Recognition of a cyclophilin-like protein by an antibody Fv

The surface covered by this antibody is a highly charged patch of loops, strands and helix on the cyclophilin TM1367-like domain-containing protein of Nitrososphaerota. Lysines and arginines share it with a stretch rich in acidic residues, among which lie a leucine and some isoleucines.

Target sequence: MLLINQQINSDIEINLQLDMTWSNPNSVSRIHVLLEAGGKGKILLELVRHLSPITFSNIIKKMPISGRLHFMEHKIGYVETGVTVGAEKQKSTFKRGDLGFMVSNGSICIVLQDTNGINMNHIGRCIEDPLLLESIESGEIIFIKRDSR

Starting Fv: VH: DVQLQESGPSLVKPSQTLSLTCSVTGDSINTGVWSWIRKFPGNRLEYMGYVASKGRTDYNPSLKSRISITRDTSKNQYYLDLNSVTTEDTATYYCANDQIAYWGQGTLVTVSA VL: DIVLTQSPATLSVTPGNSVSLSCRASQSVDRFLHWYQQKSHESPRLLIKYASTLESGIPSRFRGRGRGTRFRLSINSVETEDFGMYFCQQRRQSIATFGGGTKLEIK

Backbone model:
């Protein structure tokens, strides 16, 4: 739907509305983000709104995020974000390359091996292989930011 | 540019341990994921496993009882040890950095009595 | 264990013509599917990563497509340097597997 008519109501609101409606529908519902590990490399990720809309919105508002990367049982890499949200469309079965949000510690989680029994809000997926994370030491600072390209 | 070079014996007797070295130049093995891959006669490729940060490893389940991949960061080298070899382990062995997709030249190892 | 089945096993082509090679996975690998070329007495060379992303330095006549379980590698206007083996490789799991390969040979 073309919504140019809303431009005349408010510069900020019309600009925000036009950006949302003129964006590729997948871009509104899906956002590419980069996980950067200093000079060690980058991983392209995709956050998906319909998986966990409230979690999605709160993560986006917090970006850019920096934090220390930690690992759970060699299966999950996680970064505490400072985001607080409740359980949302949780599942307990995840495949390598899935992204989750762990409510208990407010972390974005990158699944490195297929796992079952860890409850998380499902929030997206890796576009690129998360193998890079296995080369990073626990406690190293990483950054998560919107992909501006 | 990253360069990888395999070295080790070209002939190994059955029941012995096949031991290979990969020497890496142009990058540090302190970080990254460093792999071993082999190619059998008849062009079948098999990913054997890798070593990564803090010496963390993962191995092909078909080899898990016999394989060890280790590293020496001071020499910028990593190693393959494959125990209890048979003639079915005859193959060309490659070291590789999967993330960058650089491969060594490969070394043929024949297992024969 | 994820099995990759490549077809055809051998593909004969006259230079200048175009070809398409198939790779089928026994279960979804999403986009974690990569293509390699290996010529006689050479090491494998990465051509396409993540199903469709051309590796730096690879000619634009190579194109990858697919997602999930079905993938294709296309070569437009095959050149004499393109003859050799082509392998698909998946890393949906941390331990990769390879297809059996397609031999591209001169007709």
């Amino acid at each position: 739907m073309l919504l140019i008519n809303q431009q005349i109501n408010s510069d900020i609101e019309i600009n925000l509305q036009l950006d949302m409606t003129w964006s590729n529908p997948n871009s509104v519902s899906r956002i590419h983000v980069l996980l950067e590990a200093g000079g060690k490399g980058k991983i392209l990720l995709e956050l998906v709104r319909h998986l966990s809309p409230i979690t999605f919105s709160n993560i986006i508002k917090k970006m850019p995020i920096s934090g220390r990367l930690h690992f759970m049982e060699h299966k999950i890499g996680y970064v505490e974000t400072g985001v607080t949200v409740g359980a949302e469309k949780q599942k307990s079965t995840f495949k390598r390359g899935d992204l989750g949000f762990m409510v208990s510690n407010g972390s974005i989680c990158i699944v490195l091996q297929d796992t079952n029994g860890i409850n998380m809000n499902h929030i997206g997926r890796c576009i690129e292989d998360p193998l890079l994370l296995e080369s990073i030491e626990s406690g190293e600072i990483i950054f998560i930011k919107r992909d501006s390209r | 540019d990253v360069q990888l070079q395999e070295s080790g014996p070209s002939l190994v007797k059955p029941s012995q341990t096949l031991s290979l070295t990969c020497s890496v130049t142009g990058d540090s093995i302190n970080t990254g994921v460093w792999s071993w891959i082999r190619k059998f006669p008849g062009n079948r490729l098999e990913y054997m496993g890798y070593v990564a940060s803090k010496g963390r490893t993962d191995y092909n389940p078909s080899l898990k009882s016999r394989i060890s991949i280790t590293r020496d960061t001071s020499k910028n080298q990593y190693y393959l040890d494959l125990n209890s070899v048979t003639t079915e382990d005859t193959a060309t062995y490659y070291c590789a950095n999967d993330q960058i997709a650089y491969w060594g030249q490969g070394t043929l190892v024949t297992v024969s009595a | 264990d994820i099995v990759l089945t490549q077809s055809p096993a051998t593909l004969s082509v006259t230079p200048g013509n175009s070809v398409s090679l198939s790779c089928r996975a026994s279960q979804s690998v999403d986009r974690f599917l990569h293509w390699y070329q290996q010529k006689s007495h050479e090491s494998p060379r990465l051509l396409i990563k993540y199903a469709s992303t051309l590796e730096s330095g690879i000619p634009s006549r190579f194109r990858g497509r697919g997602r999930g379980t079905r993938f294709r590698l296309s070569i437009n206007s095959v050149e004499t340097e393109d003859f050799g083996m082509y392998f698909c490789q998946q890393r949906r799991q941390s331990i990769a597997t390879f297809g059996g390969g397609t031999k591209l040979e001169i007709k």

All structures and outcomes here come from computed predictions of the interface, not from measurements. Antibody residues are marked HC (heavy chain) or LC (light chain), and unmarked residues belong to the target. Numbering is sequential along each chain and follows no antibody scheme.

In the starting model, the heavy chain meets Lys40 and the segment from Leu131 to Glu137. The light chain covers Lys95, Arg96 and the segment from Arg125 to Leu131. Each mutant is compared with its parent, the best design up to that point, and its mutations are kept only where stated.

(1) HC V33F is combined with LC S94E. In the parent, HC Val33 of CDR-H1 rests against Leu131, while LC Ser94 of CDR-L3 grazes Arg96. The pair is predicted to be severely damaging. No reliable binding orientation emerges. A phenyl ring may be too large for the space beside Leu131, but its effect cannot be separated from that of the glutamate.

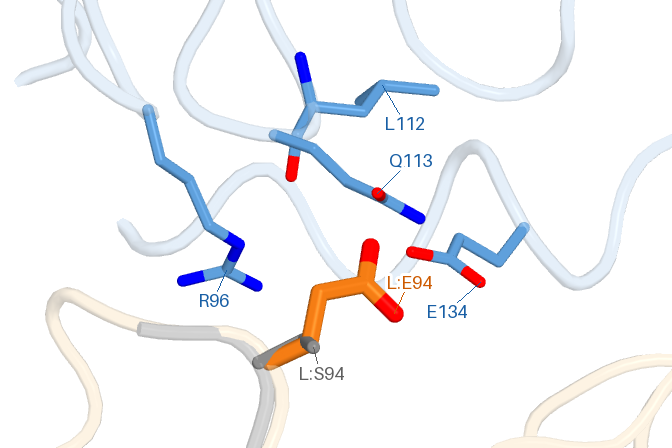
LC S94E, overlaid on the parent's pose, with the old side chain gray, the new one orange, and target residues Arg96, Leu112, Gln113 and Glu134 blue. Each close-up shows one of several predicted models, with close polar atoms joined by dashes; the text counts only contacts that most of the models share.

(2) HC V33F is now paired with LC R92S. The valine touches Leu131, and LC Arg92 of CDR-L3 lies along Lys95 and hydrogen-bonds to the backbone of Arg96. Predicted binding is greatly reduced, and the complex cannot be modelled with confidence. Serine is probably too short to reach that backbone, although the phenylalanine could also account for the result.

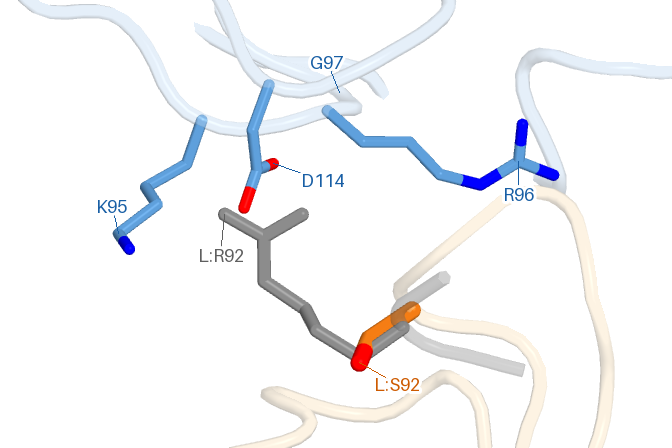
LC R92S beside Lys95, Arg96, Gly97 and Asp114.

(3) LC R92Y alone replaces the arginine that meets Lys95 and the Arg96 backbone. This mutant is expected to be a much weaker binder. Its placement is uncertain, but the single change suggests that a rigid, neutral ring is a poor substitute for a flexible, positively charged hydrogen-bond donor.

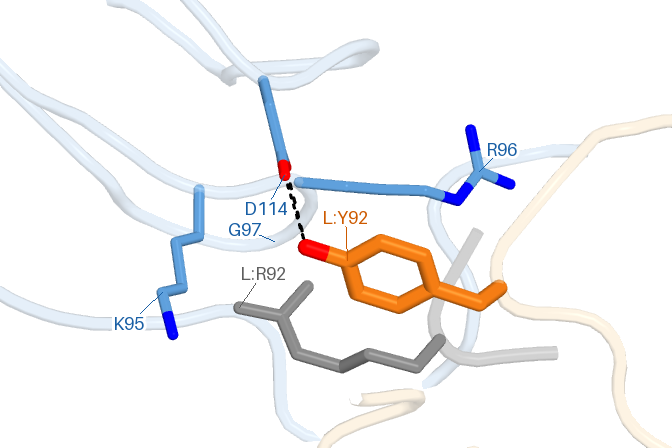
LC R92Y with Lys95, Arg96, Gly97 and Asp114.

(4) HC S53E and LC Y50R introduce two charges. HC Ser53 of CDR-H2 touches Ser135 and shares a backbone-to-backbone hydrogen bond with Glu134. LC Tyr50 of CDR-L2 lies over Glu128 and Asp129 and hydrogen-bonds to the latter's backbone. The mutant is predicted to bind far worse and has no dependable docked structure. Arginine might seem suited to two acidic neighbours, but charge may not make up for the fit of the tyrosine. The glutamate may also be repelled by Glu134 and Glu137.

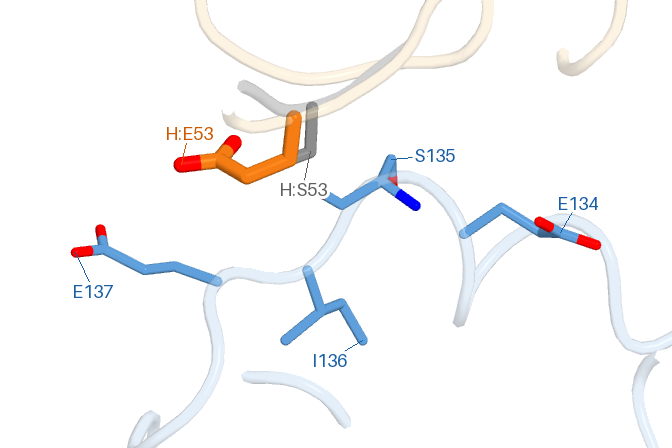
HC S53E next to Glu134, Ser135, Ile136 and Glu137.

(5) LC D30G accompanies LC Y50L. LC Asp30 of CDR-L1 forms a salt bridge with Arg125, and the tyrosine engages Glu128 and Asp129. The modelled interface deteriorates sharply, leaving no trustworthy contacts to inspect. Glycine cannot form the salt bridge, and a leucine side chain cannot form the hydrogen bond, so either loss could be responsible.

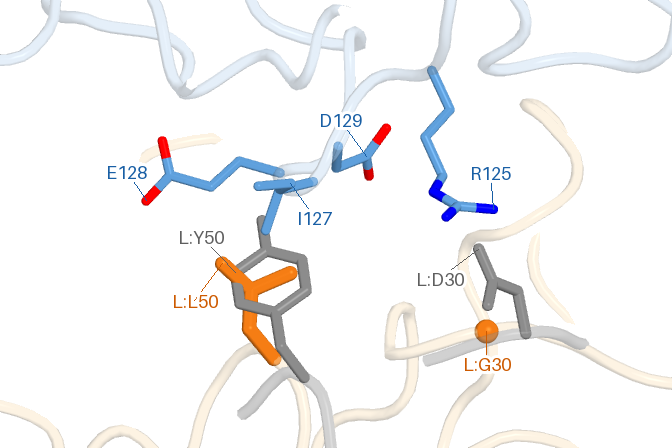
LC D30G and LC Y50L with Arg125, Ile127, Glu128 and Asp129.

(6) HC S53L changes only the serine that contacts Glu134 and Ser135. The mutation is predicted to be advantageous, and this mutant becomes the parent. Leucine settles against Ile136 and Glu137, and the backbone of HC Gly32 gains a hydrogen bond to Ser135. In exchange, HC Ala52 and HC Arg56 lose packing against Glu134, as does HC Lys54 against Glu137. The added nonpolar contact and the new bond appear to outweigh these losses.

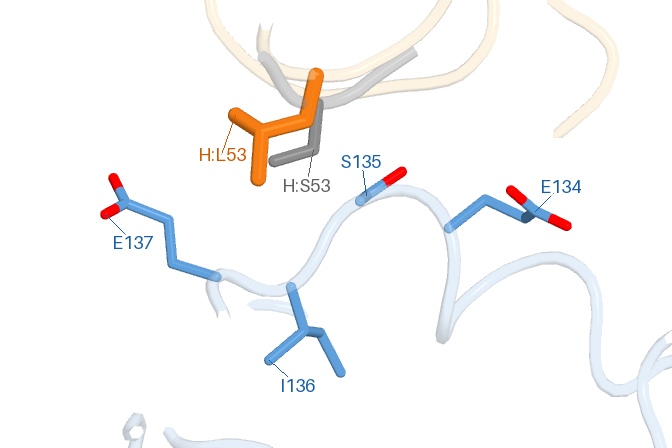
HC S53L alongside Glu134, Ser135, Ile136 and Glu137.

(7) HC V33A shortens the valine, which in this parent touches both Leu131 and Glu134. Predicted binding is reduced. Alanine keeps only the Leu131 contact, and the bond from HC Gly32 to Ser135 disappears, although HC Lys54 gains a salt bridge with Glu137. Valine may be about the size this space accepts, a reading that also fits the two phenylalanine mutants.

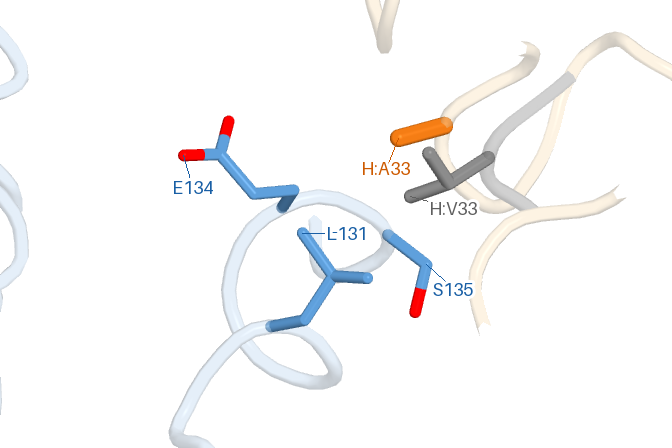
HC V33A near Leu131, Glu134 and Ser135.

(8) LC Q93N removes one methylene from a CDR-L3 glutamine that only brushes Arg96 and Asp114. The change is predicted to be highly damaging. Asparagine makes the same faint contacts, so these do not explain the result. Elsewhere, the backbone hydrogen bonds from LC Arg91 to Arg96 and from HC Gly32 to Ser135 are lost, and the two arginines move apart. Glutamine may support a loop shape on which the seating of the whole Fv depends.

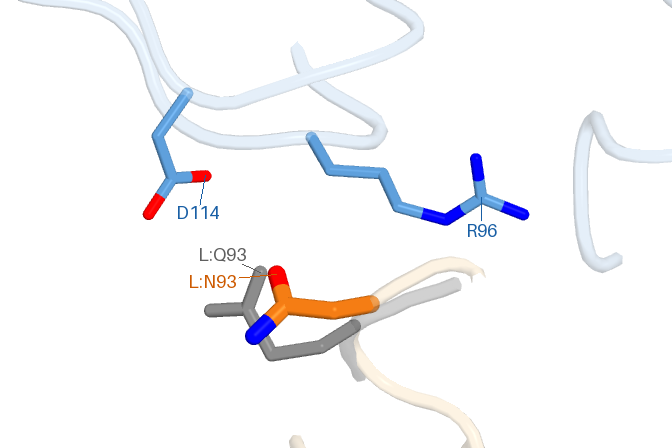
LC Q93N with Arg96 and Asp114.

(9) LC D30W puts an indole in place of the aspartate paired with Arg125. The modelled interface improves, and the mutation is carried forward. Tryptophan lies against Arg125 and Ile127. A broad aromatic face can suit both an arginine and an aliphatic side chain, and it plausibly contributes more than a salt bridge competing with water.

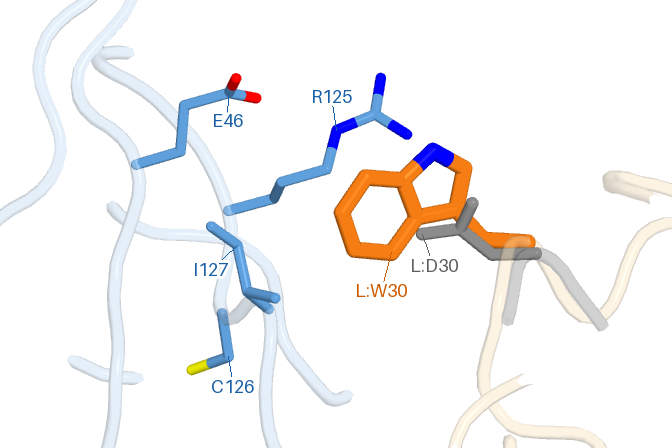
LC D30W among Glu46, Arg125, Cys126 and Ile127.

(10) HC T31E is made together with LC R92K. HC Thr31 of CDR-H1 now has only marginal contact with Lys40 and Ser135. LC Arg92 meets Lys95 and the Arg96 backbone and also forms a salt bridge with Asp98. The mutant is expected to be a stronger binder, and both mutations pass into the parent. Glutamate sits against Lys40, while LC Lys92 retains only the bond to Arg96. LC Trp30 gains contact with Gly97 and Asp98, and LC Phe32 with Ile127, though HC Tyr50 loses a hydrogen bond to Glu134. The benefit could come from charge attraction at Lys40, closer seating of CDR-L1, or both.

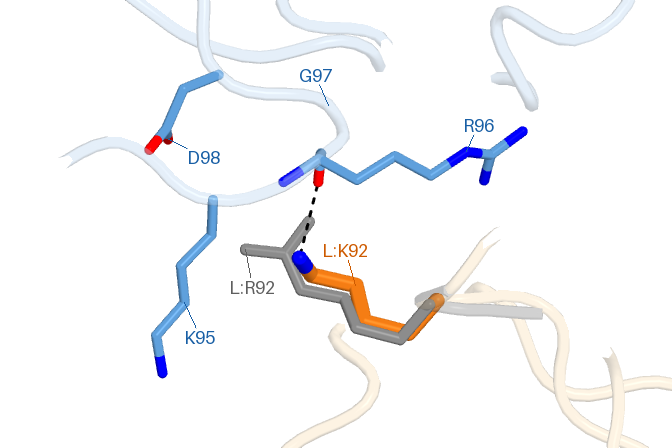
LC R92K beside Lys95, Arg96, Gly97 and Asp98.

(11) HC Y50H is combined with LC W30D. HC Tyr50 of CDR-H2 skims Leu131 and Glu134, whereas LC Trp30 covers Gly97, Asp98 and Arg125. Predicted binding is much reduced, with no well-defined complex. Restoring the aspartate probably undoes the gain of mutant 9, and any further cost from the histidine is unknown.

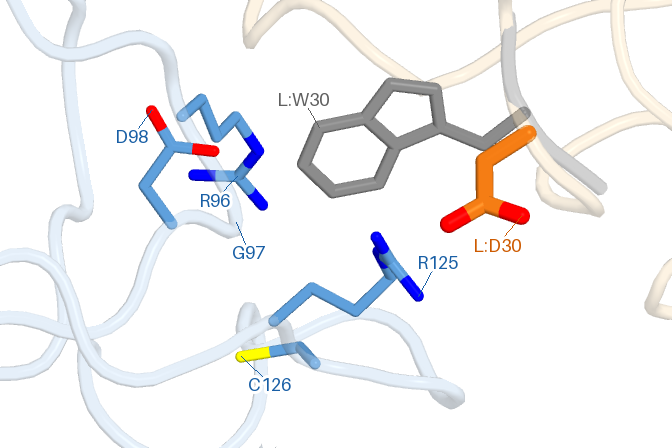
LC W30D with Arg96, Gly97, Asp98, Arg125 and Cys126.

(12) LC R91E reverses a charge in CDR-L3. The arginine leans on Leu131 and hydrogen-bonds through its own backbone to Arg96. This mutant is predicted to bind far worse and cannot be placed reliably on the target. Although glutamate might be expected to attract Arg96, it offers less surface to Leu131 and may be repelled by nearby Asp129.

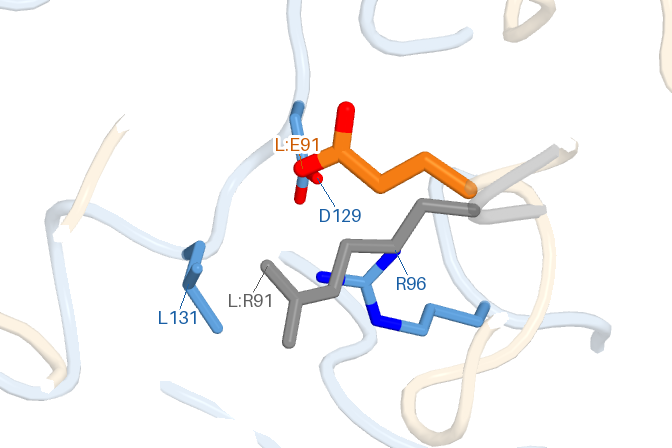
LC R91E, overlaid on the parent's pose, with Arg96, Asp129 and Leu131.

(13) HC R56H alters a CDR-H2 arginine that lies against His74, hydrogen-bonds to it and forms a salt bridge with Glu134. The modelled interface deteriorates greatly. Histidine still touches His74 but makes neither polar interaction. HC Gly32 loses its bond to Ser135, and LC Trp30 shifts from Gly97 and Asp98 toward Ile127, which LC Arg31 also engages. The reach and charge of arginine seem to help hold both chains in position.

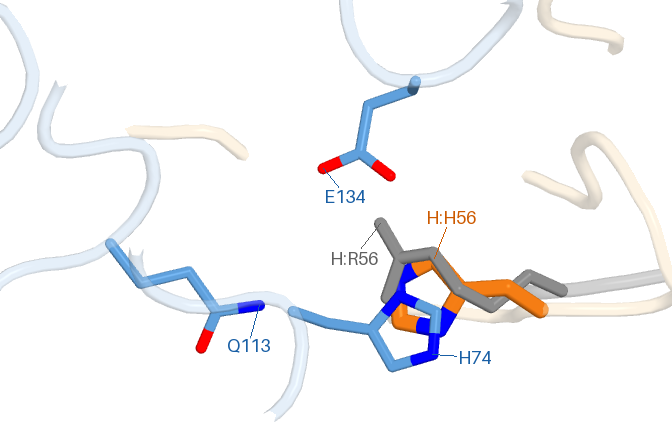
HC R56H near His74, Gln113 and Glu134.

(14) LC W30T and LC S94T replace the tryptophan over Gly97, Asp98 and Arg125 and the serine at the fringe of Arg96. A much weaker binder is expected. LC Thr94 makes firmer contact with Arg96, but LC Thr30 finds no lasting partner, and the framework residue LC Arg67 approaches the like-charged Arg125. Loss of the indole is the likelier cause, although neither mutation is tested alone.

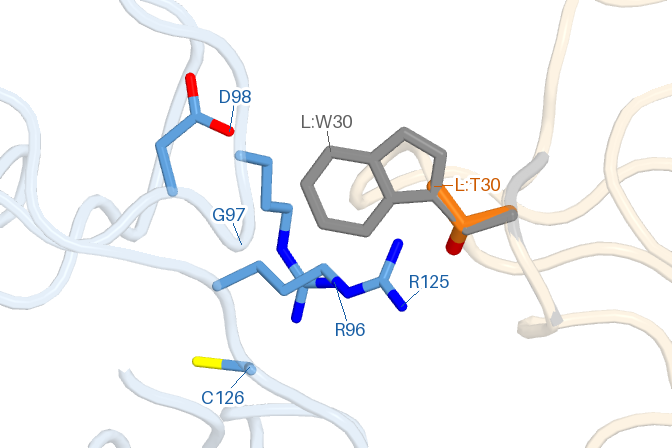
LC W30T with Arg96, Gly97, Asp98, Arg125 and Cys126.

(15) HC D58S is paired with LC Y50F. HC Asp58 of CDR-H2 only just reaches Gln113, while LC Tyr50 covers Glu128 and Asp129 and bonds to the Asp129 backbone. Together the mutations are predicted to be very damaging, and the binding geometry is unresolved. Phenylalanine keeps the ring but lacks the hydroxyl, which points to the hydrogen bond as important, though a role for HC Asp58 is not excluded.

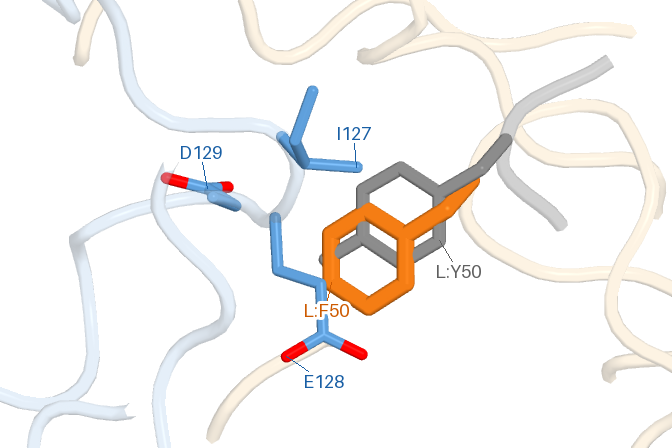
LC Y50F beside Ile127, Glu128 and Asp129.

(16) LC S94P places a proline in CDR-L3, where serine lightly touches Arg96. The mutation is predicted to be tolerated, with binding about unchanged, and the parent is retained. Proline fits more closely against Arg96 while the other contacts persist. The loop apparently accepts the constraint but gains little from the extra contact.

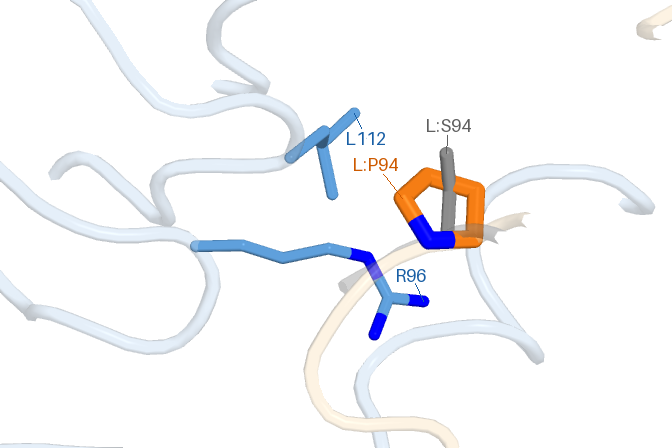
LC S94P with Arg96 and Leu112.

(17) HC L53N substitutes a polar side chain of similar size for the leucine spanning Ser135, Ile136 and Glu137. The mutant is predicted to bind worse. Asparagine touches Ser135 and hydrogen-bonds to Glu137, but leaves Ile136. The bond from HC Gly32 to Ser135 is lost, and HC Glu31 comes close to the negative charge of Glu137. Taken with the serine and glutamate variants, this suggests that nonpolar packing serves the position better than polar groups do.

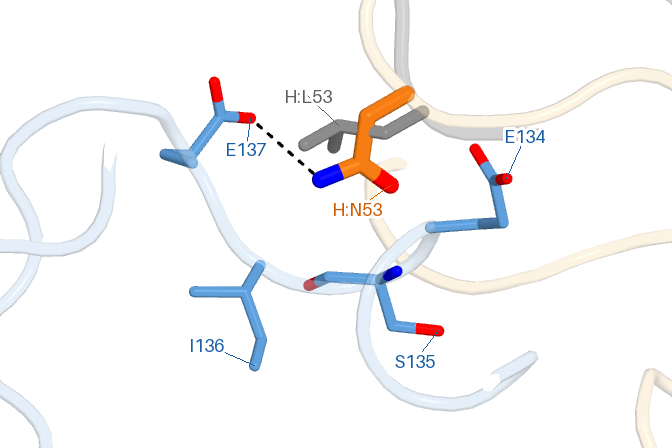
HC L53N next to Glu134, Ser135, Ile136 and Glu137.

The best design overall is mutant 10, which carries HC T31E, HC S53L, LC D30W and LC R92K. It is predicted to bind far better than the starting Fv, and its interface is modelled with confidence.

Final Fv: VH: DVQLQESGPSLVKPSQTLSLTCSVTGDSINEGVWSWIRKFPGNRLEYMGYVALKGRTDYNPSLKSRISITRDTSKNQYYLDLNSVTTEDTATYYCANDQIAYWGQGTLVTVSA VL: DIVLTQSPATLSVTPGNSVSLSCRASQSVWRFLHWYQQKSHESPRLLIKYASTLESGIPSRFRGRGRGTRFRLSINSVETEDFGMYFCQQRKQSIATFGGGTKLEIK

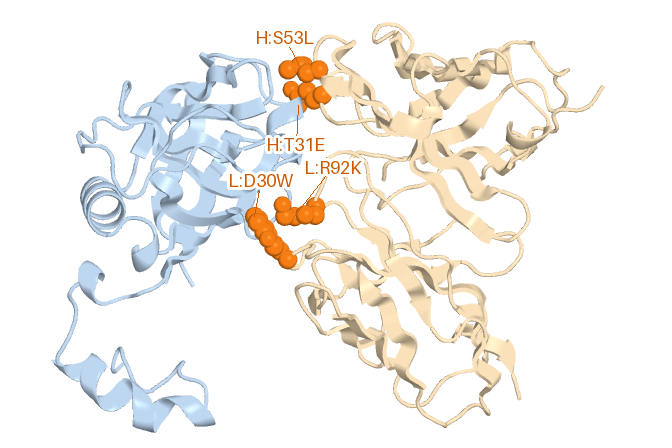
The whole final complex, with the target pale blue, the Fv pale orange, and the side chains that differ from the start as orange spheres.

Despite the many charges on this target, the predictions favor substantial nonpolar side chains at two positions: tryptophan at LC 30, over Gly97, Asp98 and Arg125, and leucine at HC 53, along Ser135 to Glu137. Leu131 is best met by a compact valine at HC 33 and the long arginine at LC 91. Aromatic rings cover Cys126 to Pro130, with phenylalanine at LC 32 and tyrosine at LC 50, whose hydroxyl probably matters for the bond to Asp129.

Among charged residues, the predictions favor arginine at HC 56 for His74 and Glu134, and a flexible cation at LC 92 for the Arg96 backbone. Lysine there and glutamate at HC 31, beside Lys40, are supported only as a pair. The models argue against shortening HC Val33 or LC Gln93, making HC 53 polar, or placing histidine at HC 56, an acid at LC 91 or an aromatic ring at LC 92. Less certainly, they disfavor a bulky HC 33. They also favor keeping the backbone hydrogen bonds from HC Gly32 to Ser135 and from LC Arg91 to Arg96, which even a conservative mutation elsewhere can disturb.